Substitutions in a minibinder against large ribosomal subunit protein uL6

The target is large ribosomal subunit protein uL6 from Pseudomonadota.

Target sequence: MSRIGRNPVVVPAGVTATVDGQTVKMKGPKGELSFTCPEEIEVKKGAAGIEVKPRDETKKAQAMWGMARTQILNLADGVTKGYAHTLEIHGVGFRAALKGKDTLQLQIGFSHDVIHKIPPGVDVKVAGAKQEVIEVSGIDKQRVGQVAAEIRASRPPEPYQGKGIRYRGEYIHRKEGKKK

Starting binder sequence: GRREYERRRLYEEFYRFERRQFREKRRVDRRYYRLFERGEFDERDQREYRRWYQEFWMYYNYRFDLLEERLERI

Predicted complex (target, then binder):
């Protein structure tokens, strides 16, 4: 089923949704989330669900409409099921460590450690025998996705040895070294 | 085979998009950080930066979702 439909976002059973001005709030079994729609978007709660429309026919408003609808869909899934990404660190001696509950420390081949502050609402765990697996989870898909992307951006996979941080299952383009 | 080729193509497209997005993010972050250093980061600048920041991540996540959907269809 396409996430970019024109139909209202259906509010699933067990989820309470309200709209106040530009802000959609959803409350479900795993917690509550809100999303404030961009100015280019008209939002209201109808009988069939949350309705979103672009306020005009500009290209920006059309683009914001599709993305806003997707974000609202993700609120509903987040408060019911939650979201997670698994990252894998590749490289000899590369590893992650948690410092308290809100700080991720990466040793990924630079002369200094890379430090990420973990925002509220996102859980980060380090796993694996060599501390090479990072699990990022939470109910806010945008926040979880952002944290995962920022961690990966610290050292994206490189094409020769595959060193770096990747999403689990990510294809890594590998280049052959120079032949003898 | 054909499926591996298509999978690679989708990831390469996403990589190019991602590199462009993070390059732009670094540029925008530096612009607002310079305003902050000069004491010129006023309330309007703060609202503009917050809006830009939210739209950036909304677009990134949307494109990542699109990649995932396409990968499932191969």

All structures and binding effects are computed with a model rather than measured.

The first candidate carries F64L, and relative to the starting design, which serves as the reference, predicted binding deteriorates. In binder helix 2, Phe64 rests against target His85 and Tyr167, whereas leucine only grazes them. A flat ring probably fits these aromatic neighbours better than a branched side chain.

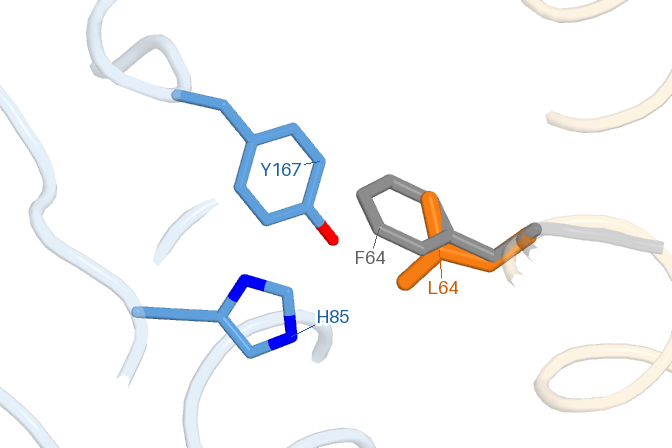
F64L beside target His85 and Tyr167, with the old side chain in gray, the new one in orange and target residues in blue. These views use one predicted model apiece and draw its polar contacts as dashes; some don't hold up in repeat predictions, and the text doesn't count them.

The binder with E55V is predicted to be comparable to the reference, which is retained. Valine keeps this helix 2 position against target Met64 but gives up a salt bridge to target Lys60. It also removes a negative charge near target Glu40, so the two effects may cancel.

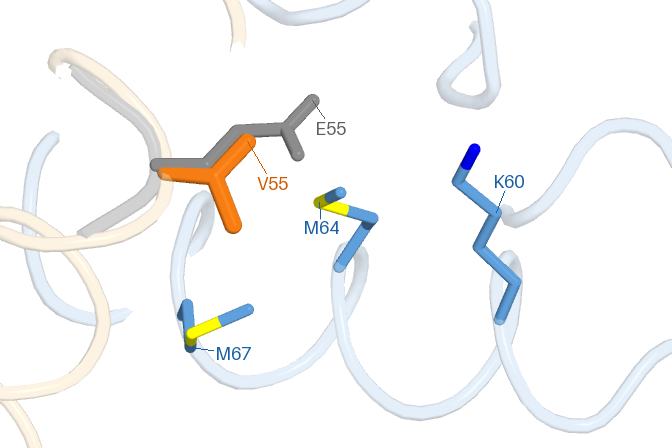
E55V with target Lys60, Met64 and Met67.

The modelled complex suggests that Y59F leaves binding essentially unchanged, and it is not adopted. Either ring extends from helix 2 to lie against target Met67, so the hydroxyl appears dispensable.

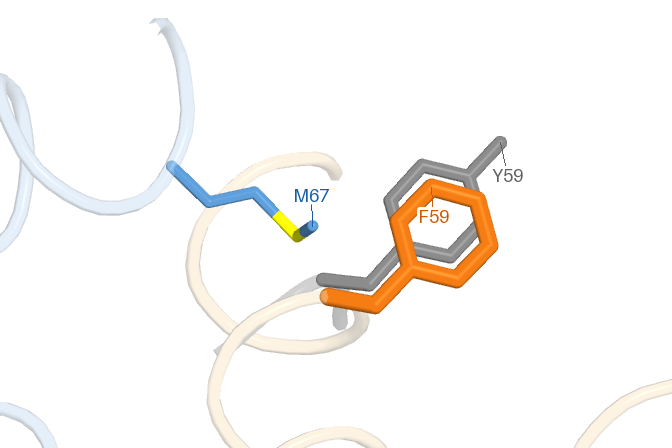
Y59F beside target Met67.

When Y11F/W57L is applied, binding is expected to weaken greatly. In the reference, Tyr11 of helix 1 hydrogen-bonds to the backbone of target Gly169 and contacts target Glu170 and Tyr171, while Trp57 of helix 2 covers target Gln142, Gln146, Ala149 and Glu150. The candidate cannot be placed reliably on the target, so its contacts are unknown. Loss of the hydroxyl, the broad indole ring or both could be responsible.

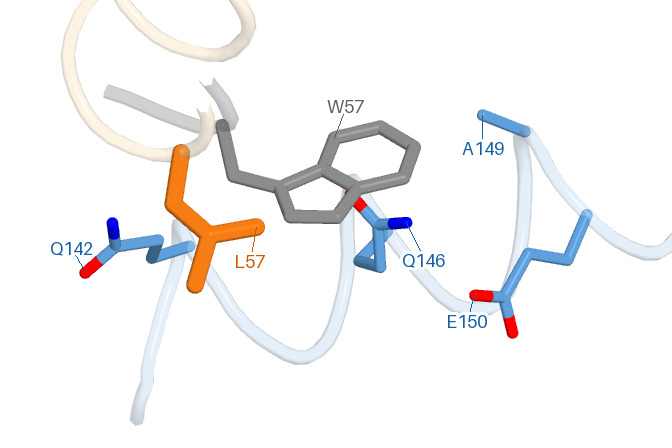
W57L with target Gln142, Gln146, Ala149 and Glu150.

F64V can be regarded as a downgrade to predicted binding. Valine makes no persistent contact with the target, whereas phenylalanine reaches target His85 and Tyr167. Together with the leucine result, this suggests that smaller aliphatic side chains cannot fill the site.

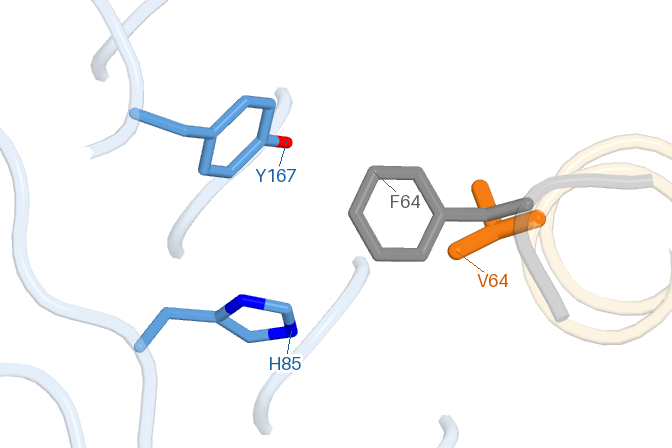
F64V with target His85 and Tyr167.

Here E55D lowers predicted binding. Like valine, aspartate stays against target Met64 and loses both the bridge to target Lys60 and the close approach to target Glu40, so these contacts do not explain why it fares worse. One possibility is that an unpaired charge beside methionine costs more than a nonpolar group does.

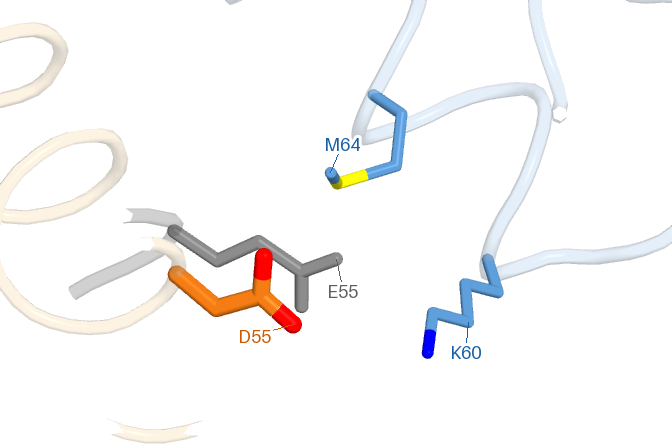
E55D with target Lys60 and Met64.

For the candidate with R7Q, computed binding is about unchanged, and the reference stands. Arg7, in binder helix 1, donates a hydrogen bond to the backbone of target Gly169, whereas glutamine merely brushes target Tyr171. The bond may contribute little, or a new contact between binder Arg8 and target His173 may compensate.

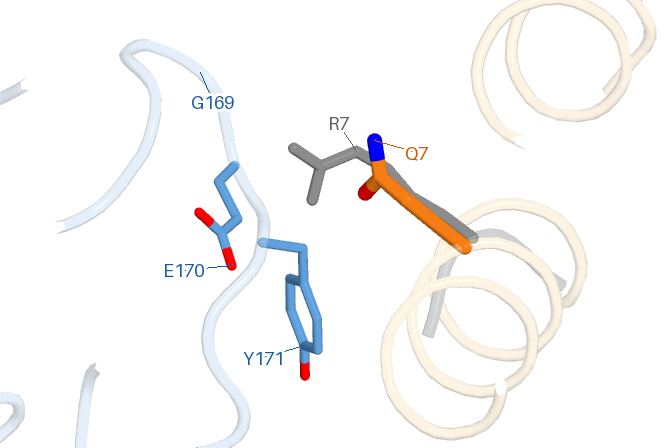
R7Q with target Gly169, Glu170 and Tyr171.

The candidate with N61T is a stronger predicted binder and becomes the reference. This helix 2 position loses its hydrogen bond to the backbone of target Gln142 but remains packed against that residue. The contacts alone do not account for the gain, although the compact, partly nonpolar threonine may fit more easily or cost less to bury than an amide.

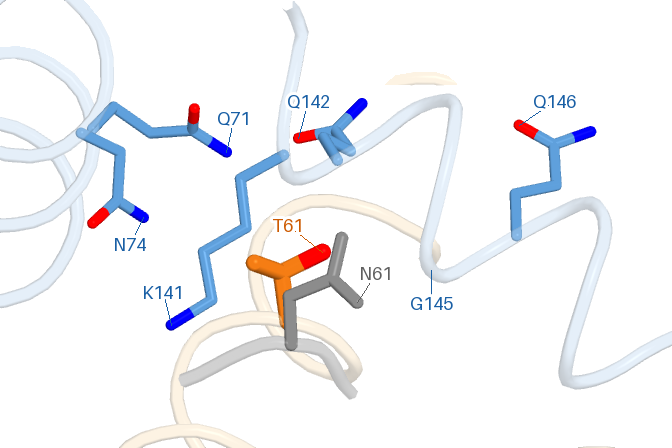
N61T among target Gln71, Asn74, Lys141, Gln142, Gly145 and Gln146.

The modelled complex suggests that R7Y/Y11W tightens binding, and both substitutions join N61T in the reference. Binder Tyr7 preserves the hydrogen bond to the backbone of target Gly169 and adds packing against target Tyr171. Binder Trp11 keeps the contacts with target Glu170 and Tyr171 and also reaches target Tyr167. Broader aromatic coverage of this loop and the adjoining strand plausibly helps, but neither substitution can be credited separately.

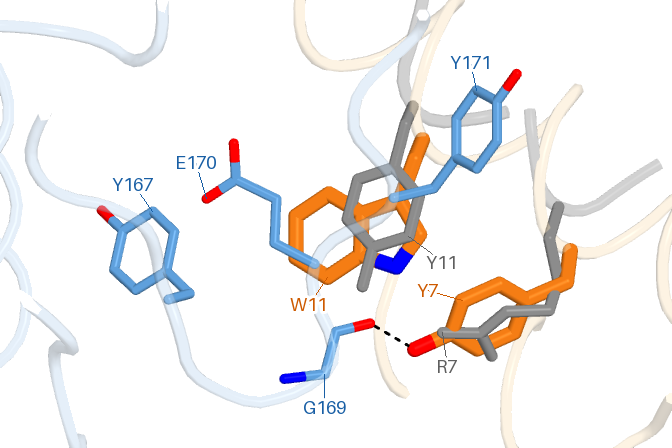
R7Y/Y11W with target Tyr167, Gly169, Glu170 and Tyr171.

When Y59E is applied, binding is expected to stay much the same, and the reference keeps Tyr59. Glutamate still lies against target Met67, and the backbone of binder Met58 gains a hydrogen bond to target Gln142. Position 59 thus seems not to require a ring.

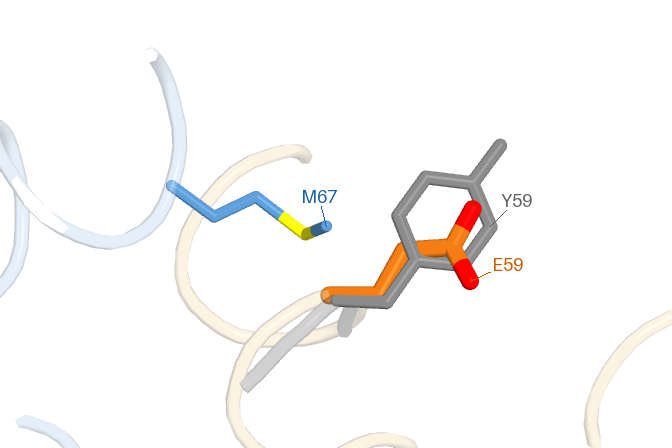
Y59E beside target Met67.

W57S/Y59K amounts to a large downgrade in predicted binding. Binder Ser57 hydrogen-bonds to target Gln142 and Gln146 but lacks the reach of tryptophan to target Ala149 and Glu150, while binder Lys59 maintains contact with target Met67. Because position 59 tolerates phenylalanine and glutamate, the missing indole is the likelier cause, although a penalty from lysine cannot be excluded.

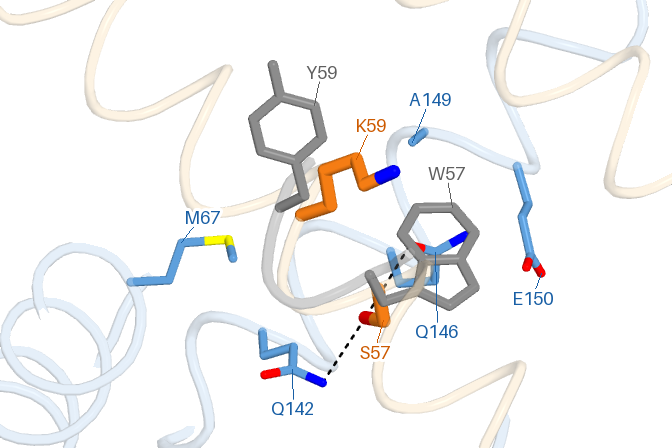
W57S/Y59K with target Met67, Gln142, Gln146, Ala149 and Glu150.

Here R73L keeps predicted binding steady and is not carried forward. Neither arginine nor leucine engages the target consistently from this position at the end of helix 2, which probably explains the indifference to charge.

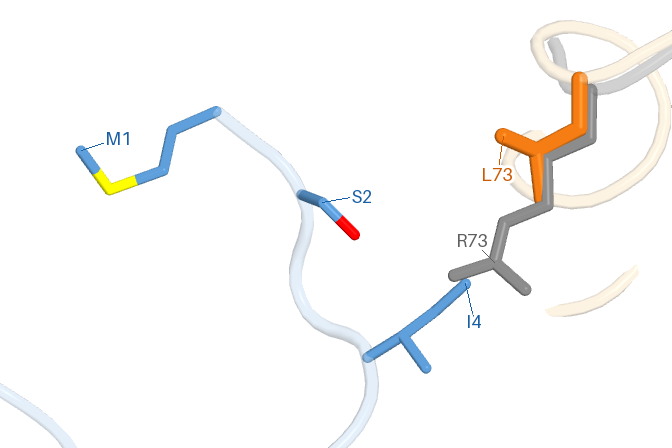
R73L with target Met1, Ser2 and Ile4.

For the candidate with F22V, computed binding deteriorates sharply relative to the reference. Phe22, in binder helix 1, contacts target Ala149, and valine touches both that residue and target Ala153. However, binder Trp57 loses target Ala149 and Glu150, and binder Tyr7 no longer packs against target Tyr171. The phenyl ring may therefore support the seating of both helices, a role that new contacts from binder Phe14 and Glu18 apparently cannot replace.

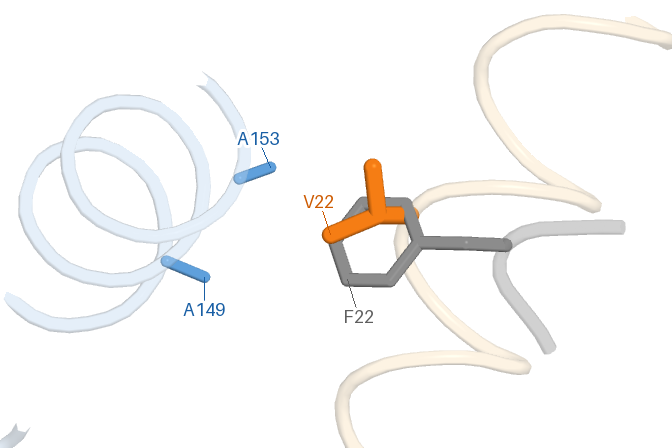
F22V with target Ala149 and Ala153.

The binder with L66H is comparable to the reference in predicted binding, and Leu66 stays. This helix 2 position has no lasting target contact with either side chain, consistent with its tolerance of a more polar residue.

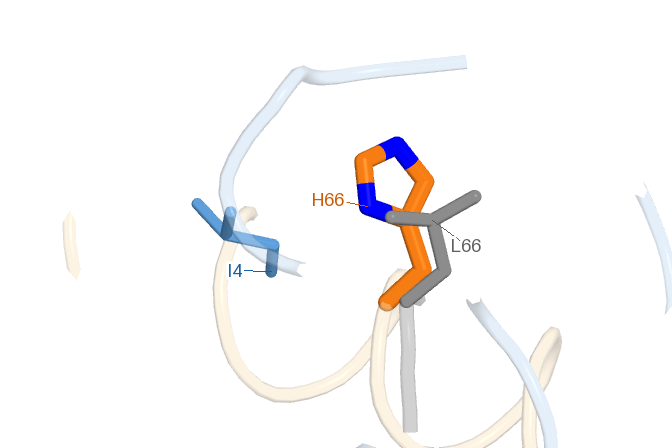
L66H with target Ile4.

The modelled complex suggests that E12P does not appreciably alter binding, and the reference is kept. Proline contacts target Tyr171 from helix 1, as glutamate does. The carboxylate appears unnecessary, and the tendency of proline to disrupt helices brings no evident penalty in this prediction.

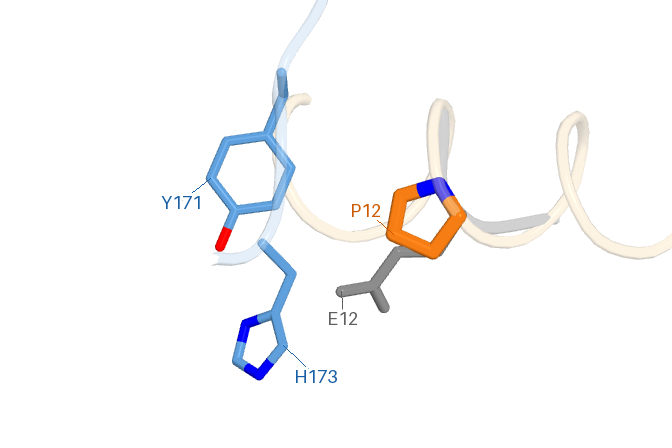
E12P with target Tyr171 and His173.

When E18D is applied, binding is expected to strengthen greatly, and the candidate becomes the reference. Both acids form a salt bridge from helix 1 to target Arg152. Elsewhere, binder Glu12 gains contact with target His173 and binder Phe14 with target Tyr167, while binder Tyr60 loses its hydrogen bond to that tyrosine. Aspartate is one methylene shorter and may draw helix 1 closer, although the contacts do not fully explain the size of the gain.

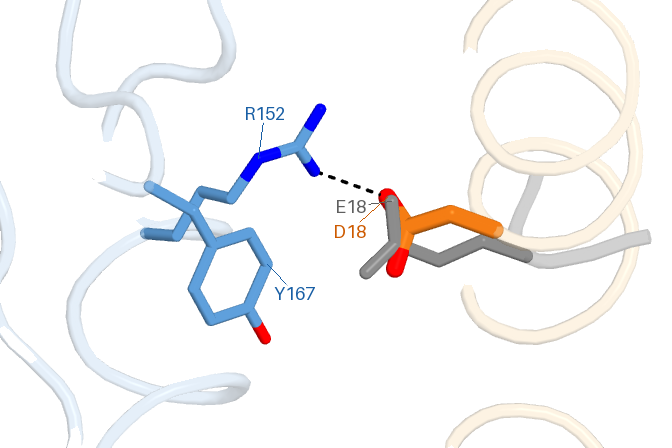
E18D with target Arg152 and Tyr167.

The best design overall carries R7Y/Y11W/E18D/N61T and is predicted, with a confidently modelled interface, to bind far better than the starting design.

Final binder sequence: GRREYEYRRLWEEFYRFDRRQFREKRRVDRRYYRLFERGEFDERDQREYRRWYQEFWMYYTYRFDLLEERLERI

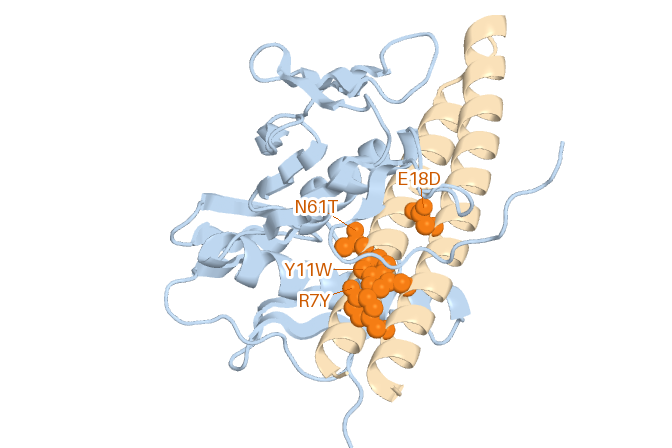
The whole final complex, with the target in pale blue, the binder in pale orange and side chains that differ from the start as orange spheres.

Against this target, the predictions favor broad aromatic packing supported by salt bridges. On binder helix 1, they favor Tyr7 and Trp11 together against the target loop from Gly169 to Tyr171, a short acid at position 18 facing target Arg152, and Phe22 over target Ala149 and Ala153. On binder helix 2, they favor Trp57 along the target helix from Gln142 to Glu150, a compact threonine at position 61 against target Gln142, and Phe64 against target His85 and Tyr167. Binder Met58 and Tyr62 also cover target Met67, and salt bridges join binder Arg51 to target Glu39 and Glu40 and binder Asp65 and Glu68 to target Lys141, though none of these positions is varied.

Binder positions 12, 59, 66 and 73 tolerate the single substitutions tried, and position 55 accepts valine. The predictions disfavor aspartate at position 55, smaller aliphatic residues in place of Phe22 or Phe64 and, judging only from paired substitutions, the loss of Trp57.